Engineer: The target is PTS cellobiose transporter subunit IIB, from Bacillota.

Target sequence: MKKVLIICAAGMSSSLIAKKTTDFFKTKNVPIELDATTVSKAPQLIQRGDFDFYLVSPQAKMSYEGLAKEAEKMGLPIDNIPPQSYIPTEAGITSLAKQVFTQLKPQLQAEK

Starting binder: NNEGLSPEEQLARFFGLEEEPPPIVRAIKHHIKLVPEVGEMIKNEGLSEGMVREILSTYAMATEEFIDFIKKELN

Predicted complex (target, then binder):
Amino acid sequence: MKKVLIICAAGMSSSLIAKKTTDFFKTKNVPIELDATTVSKAPQLIQRGDFDFYLVSPQAKMSYEGLAKEAEKMGLPIDNIPPQSYIPTEAGITSLAKQVFTQLKPQLQAEK
Amino acid sequence: NNEGLSPEEQLARFFGLEEEPPPIVRAIKHHIKLVPEVGEMIKNEGLSEGMVREILSTYAMATEEFIDFIKKELN
């Protein structure tokens, strides 16, 4: 199971997006799950190293550089979510899932 | 047909990772899909006022980035 952490700016939609995107991967039988946290909690979670990929919500983009420094210390990938992927509609969730899958595909193939 | 493919291979084909349309075509197709989906979600899913405000704010950001991308591709 690969784990992805969405880092949000204390919004309401991050948990819904994490759940819908996890459900997308479950429907496709791909072992990826997403969770969400806030910018304030994110450095501690990155330091634990329990996630394979970090994503910064569009509203938290200003925090990206500081969070990227923490992820780089752990040798773990981090990216920004474009706003068109941060909308919990079918197109938004599909686009976010594509971004996540594209990042993690080499790791999933290596386990085979 | 997807028979004989692993779930990961099926998903790669679903996303078209082996052959993608030009970036401008992808951006236009995506934004065209978003417009009615946002309206349908707000109308039908019983979302709180706060959630609706957040989604519309994010949609406004997406529209601005779409416009900026189109302007860049035309230059």

Analyst: Every structure and binding outcome here is computed, and none is measured.

Engineer: Binder H30 rests against target Q84 and A91 and hydrogen-bonds to the Q84 backbone. Does H30T damage the interface?

Analyst: Yes, predicted binding suffers. T30 keeps no lasting contact with the target, probably because threonine is too short to span the gap.

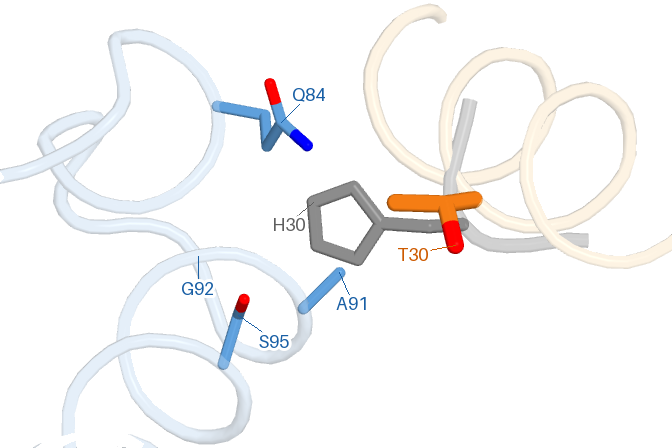
Close-up of H30T near target Q84 and A91, with the old side chain gray, the new one orange and target residues blue. Each close-up shows one of several predicted models, with close polar atoms joined by dashes; a bond that most other predictions lack is treated as absent in the text.

Engineer: E8, in the binder's first helix, touches target F101 and L108 and forms a salt bridge with K112. Should I prioritize E8L?

Analyst: No particular reason to; predicted binding is about unchanged. L8 meets target V30, L108 and Q109, so new nonpolar contact may offset the lost salt bridge.

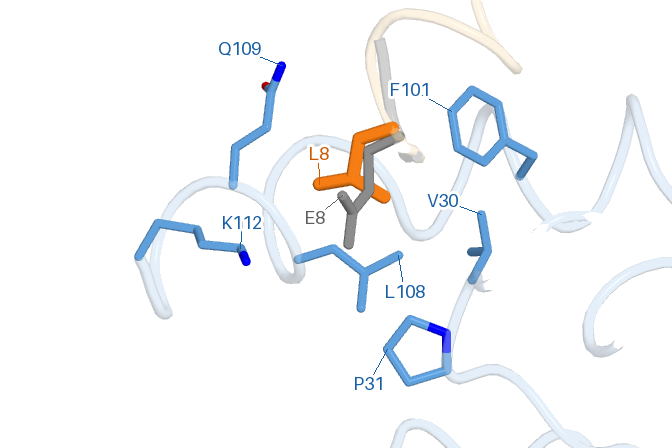
Close-up of E8L with target V30, F101, L108, Q109 and K112.

Engineer: Binder L34 lies against target Q84 and I87, while T58 hydrogen-bonds to target Q59 and touches P83, Y86 and I87. Can L34V/T58M out-bind the parent, our best design so far?

Analyst: No, it is predicted to fall far short, with no reliable bound arrangement. Valine shortens one side chain and methionine removes the other's hydroxyl, but either swap could be responsible.

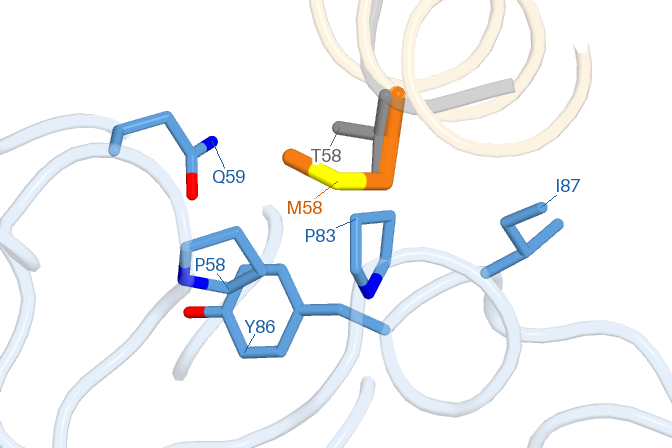
Close-up of T58M with target Q59, P83, Y86 and I87.

Engineer: Suppose that same leucine, beside target Q84 and I87, changes alone, as L34E. Is that an upgrade?

Analyst: No, a large predicted downgrade, again without a trustworthy placement. Burying a charge against the target's nonpolar I87 is probably costly.

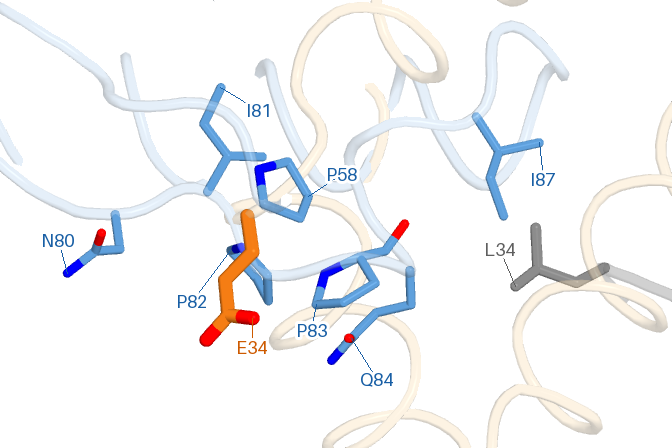
Close-up of L34E, laid onto the parent's pose, with target P83, Q84 and I87.

Engineer: Binder G50 grazes target M12. E54 sits against target G11, M12 and S13, hydrogen-bonding to the M12 and S13 backbone and the S13 side chain. Does G50S/E54P hurt?

Analyst: Yes, binding is expected to weaken. S50 makes no stable contact, and P54 only brushes target S13 and Q59. Losing glutamate's hydrogen bonds is a plausible cause, though the swaps aren't separated.

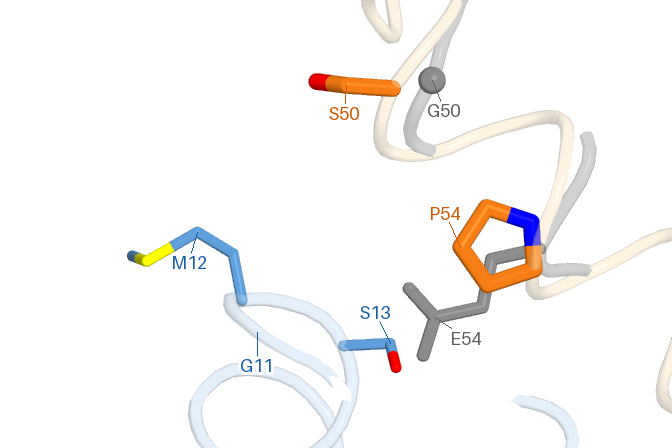
Close-up of G50S/E54P with target G11, M12 and S13.

Engineer: A62, in the binder's third helix, nestles against target P83 and Q84. Is A62L worth prioritizing?

Analyst: No, deprioritize it; predicted binding falls sharply, and no convincing complex emerges. The helix probably sits too close to the target here to accommodate leucine.

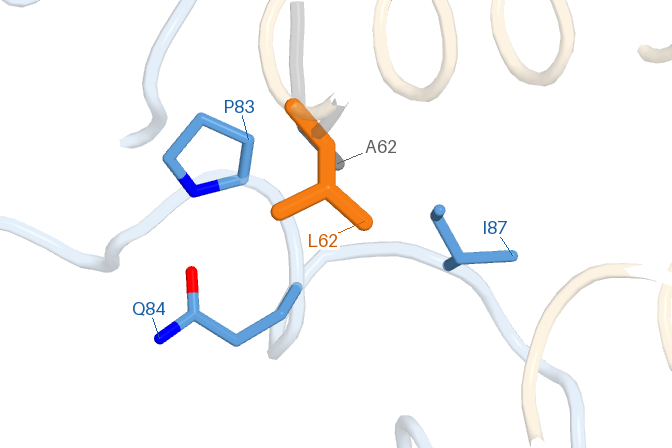
Close-up of A62L with target P83, Q84 and I87.

Engineer: Back to binder L34 and its neighbors, target Q84 and I87. Can L34F beat the parent?

Analyst: No, it falls short in the prediction. F34 keeps I87 but loses Q84, and the binder's F14 and L17 lose their target contacts too. The larger ring may shift how the whole binder sits.

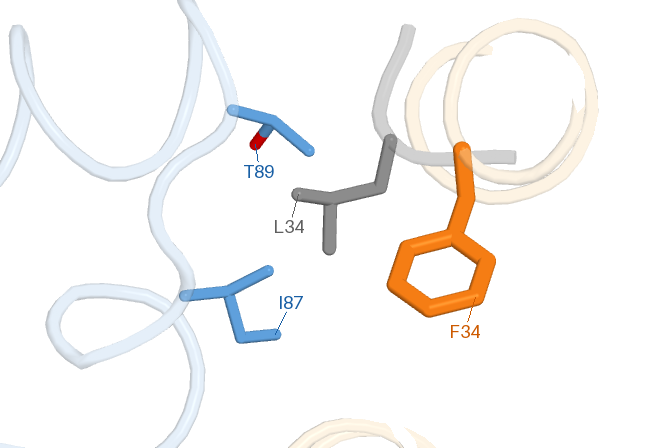
Close-up of L34F with target I87 and T89, the parent laid onto the new pose.

Engineer: Binder M51 touches target M12 and S13, and L34 touches Q84 and I87. Would L34I/M51D be an upgrade?

Analyst: No, a steep downgrade in modelled binding. I34 retains only I87, D51 only M12, and binder E54 loses its packing against target G11 and M12. Both sites seem to fit less well, so I can't blame one swap.

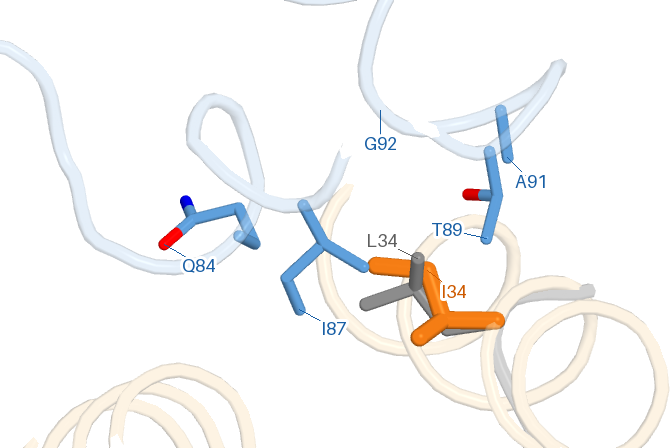
Close-up of L34I with target Q84, I87, T89 and A91.

Engineer: Binder L17 leans on target K98 and F101. E37 lies along target T89, E90 and A91, hydrogen-bonding to T89 and the E90 and A91 backbone, despite sharing E90's charge. Does L17M/E37K damage the interface?

Analyst: Yes, predicted binding suffers badly, leaving no dependable pose. Lysine might seem to suit E90, but it cannot accept hydrogen bonds from backbone amides as glutamate can. That may be the problem, although L17M could contribute.

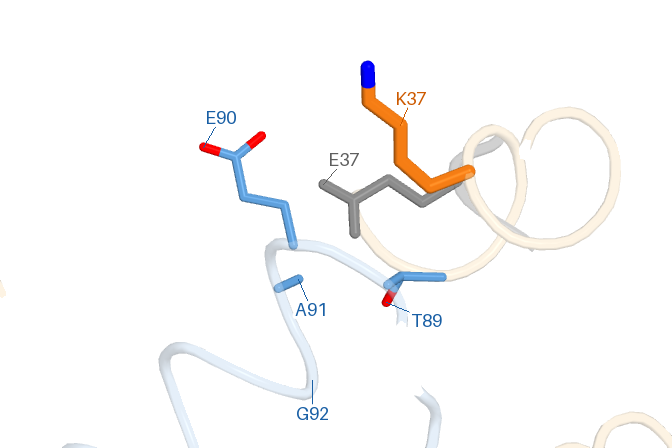
Close-up of E37K with target T89, E90, A91 and G92.

Engineer: S48, in a binder loop, just skims target M12. Should S48D go high on my list?

Analyst: There's no particular reason; computed binding stays about level. D48 skims M12 too, and this position is probably too peripheral for the charge to matter.

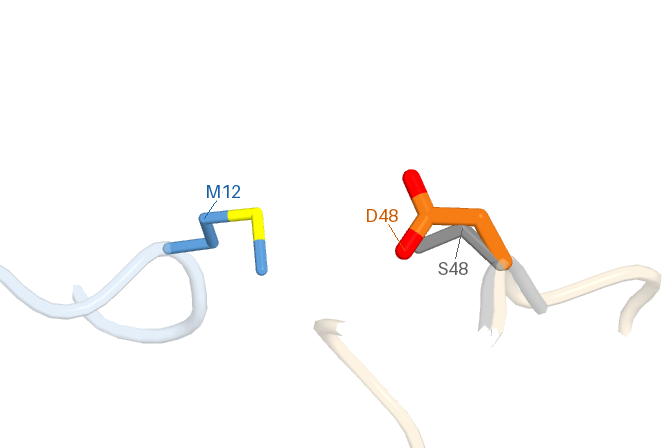
Close-up of S48D with target M12.

Engineer: Binder F15 is tucked among target F24, T94, A97, K98 and F101. Can F15D out-bind the parent?

Analyst: No, it is predicted to bind less well. D15 forms a salt bridge with K98 but gives up the ring's packing, and binder P7, E8 and L11 also lose contacts. A charge pair apparently cannot replace filling this largely hydrophobic patch.

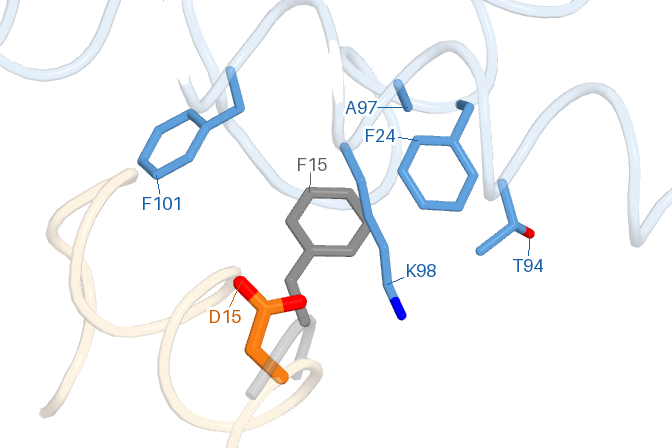
Close-up of F15D with target F24, T94, A97, K98 and F101.

Engineer: G39, in the binder's second helix, has no persistent contact with the target. Suppose we swap in G39P. Is that an upgrade?

Analyst: Yes, a predicted upgrade, and it becomes the parent. P39 stays clear of the target too, while binder L34 loses contact with target Q84 and E54 loses some packing against M12 and S13. The contacts don't explain the gain; proline might stiffen or reshape the backbone helpfully.

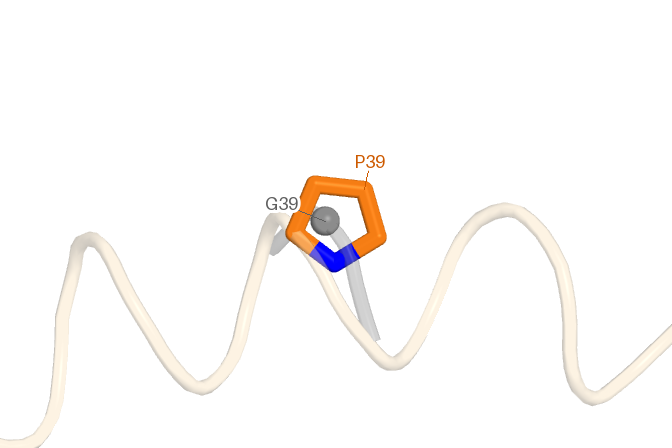
Close-up of G39P, with no target residue near enough to draw.

Engineer: Binder E65, in the third helix, rests against target P83. Does E65S harm this parent's interface?

Analyst: No, predicted binding holds about steady, so the parent stays. S65 only brushes target P83 and Q84, and binder E54 regains packing against target S13. Glutamate's contact here seems dispensable.

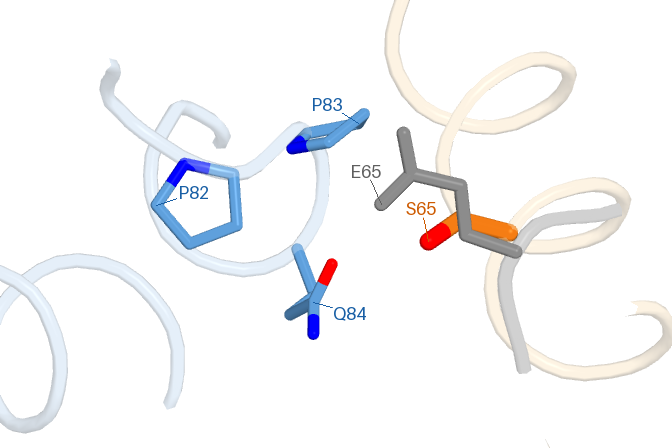
Close-up of E65S with target P82, P83 and Q84.

Engineer: Binder Y59, in the same helix, contacts target I87. Should I prioritize Y59L?

Analyst: Yes, prioritize it; predicted binding rises, and the parent now carries G39P/Y59L. L59 touches the same I87, so no new partner explains the gain. A smaller, wholly nonpolar side chain may simply fit there better.

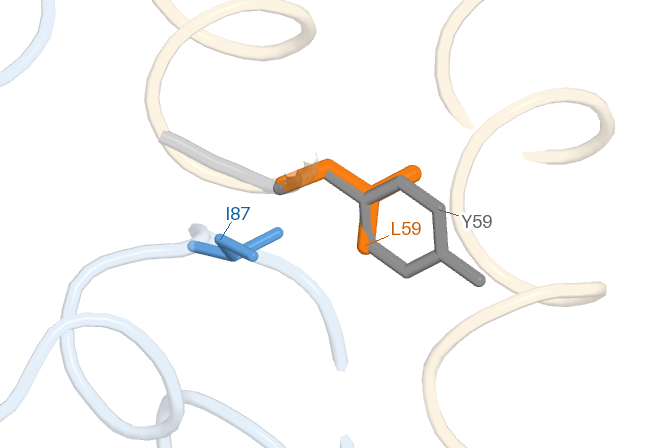
Close-up of Y59L with target I87.

Engineer: Binder E65 still sits against target P83. Can E65Q outdo the parent?

Analyst: No, the prediction is roughly a tie, and E65 stays. Q65 keeps the P83 contact, while binder E8 regains its salt bridge with target K112 and L34 its contact with Q84. Removing the charge alone seems to matter little.

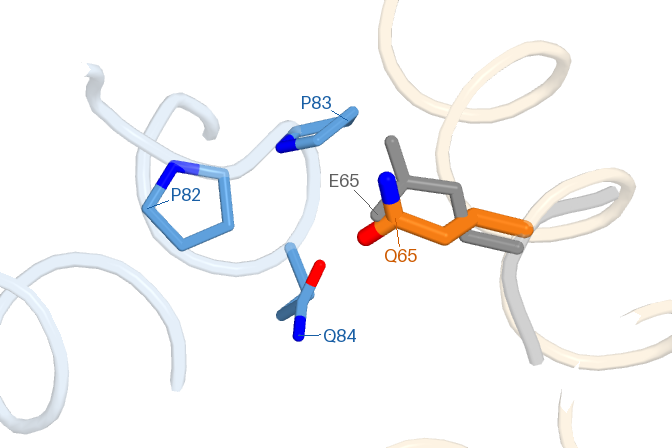
Close-up of E65Q with target P82, P83 and Q84.

Engineer: Binder E18, in the first helix, makes no consistent target contact, and E65 touches target P83. Would E18L/E65H be an upgrade?

Analyst: Yes, a predicted upgrade, and both swaps are kept. L18 grazes target T94. H65 keeps P83 and adds a hydrogen bond to target Q84, which binder L34 also touches again. That bond may help, since serine and glutamine lacked it and brought no gain, but E18L could equally be responsible.

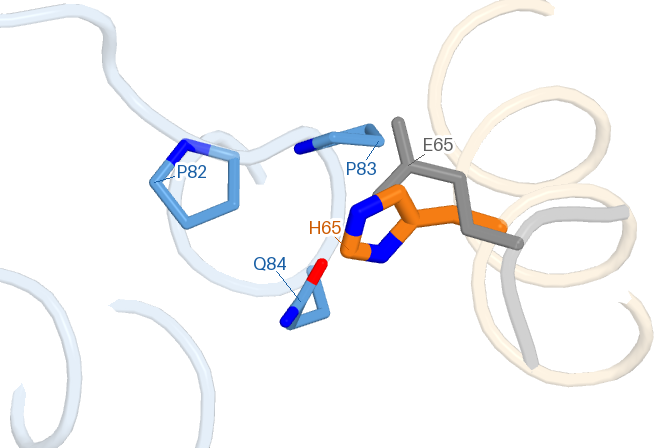
Close-up of E65H with target P82, P83 and Q84.

Engineer: Which design is best overall?

Analyst: The one carrying E18L/G39P/Y59L/E65H. It is predicted to bind far better than the starting design, with a confidently modelled interface.

Final binder: NNEGLSPEEQLARFFGLLEEPPPIVRAIKHHIKLVPEVPEMIKNEGLSEGMVREILSTLAMATEHFIDFIKKELN

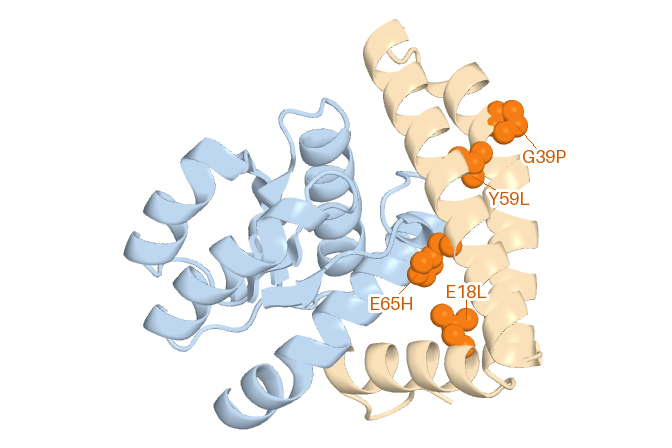
The whole final complex, with the target pale blue, the binder pale orange and side chains that differ from the start as orange spheres.

Engineer: What does this target want from a binder?

Analyst: The predictions favor hydrophobic cover for the target patch around F24 and F101, supplied by binder L11 and F15. Around target P83, Q84 and I87, they favor closely fitted shapes: leucine at binder positions 34 and 59, a small alanine at 62, and a histidine at 30 that reaches the Q84 backbone. Proline at 39 is favored without touching the target, and L18 with H65 is favored as a pair.

The modelled polar anchors are binder E37 on the target's T89 to A91 loop, E54 at target M12 and S13, and T58 at target Q59. They look worth keeping, along with binder M51, though each was changed only alongside another swap. Binder positions 8, 48 and 65 tolerate the single swaps tried. The predictions argue against a negative charge at 15 or 34, extra bulk at 34 or 62, and a shorter side chain at 30.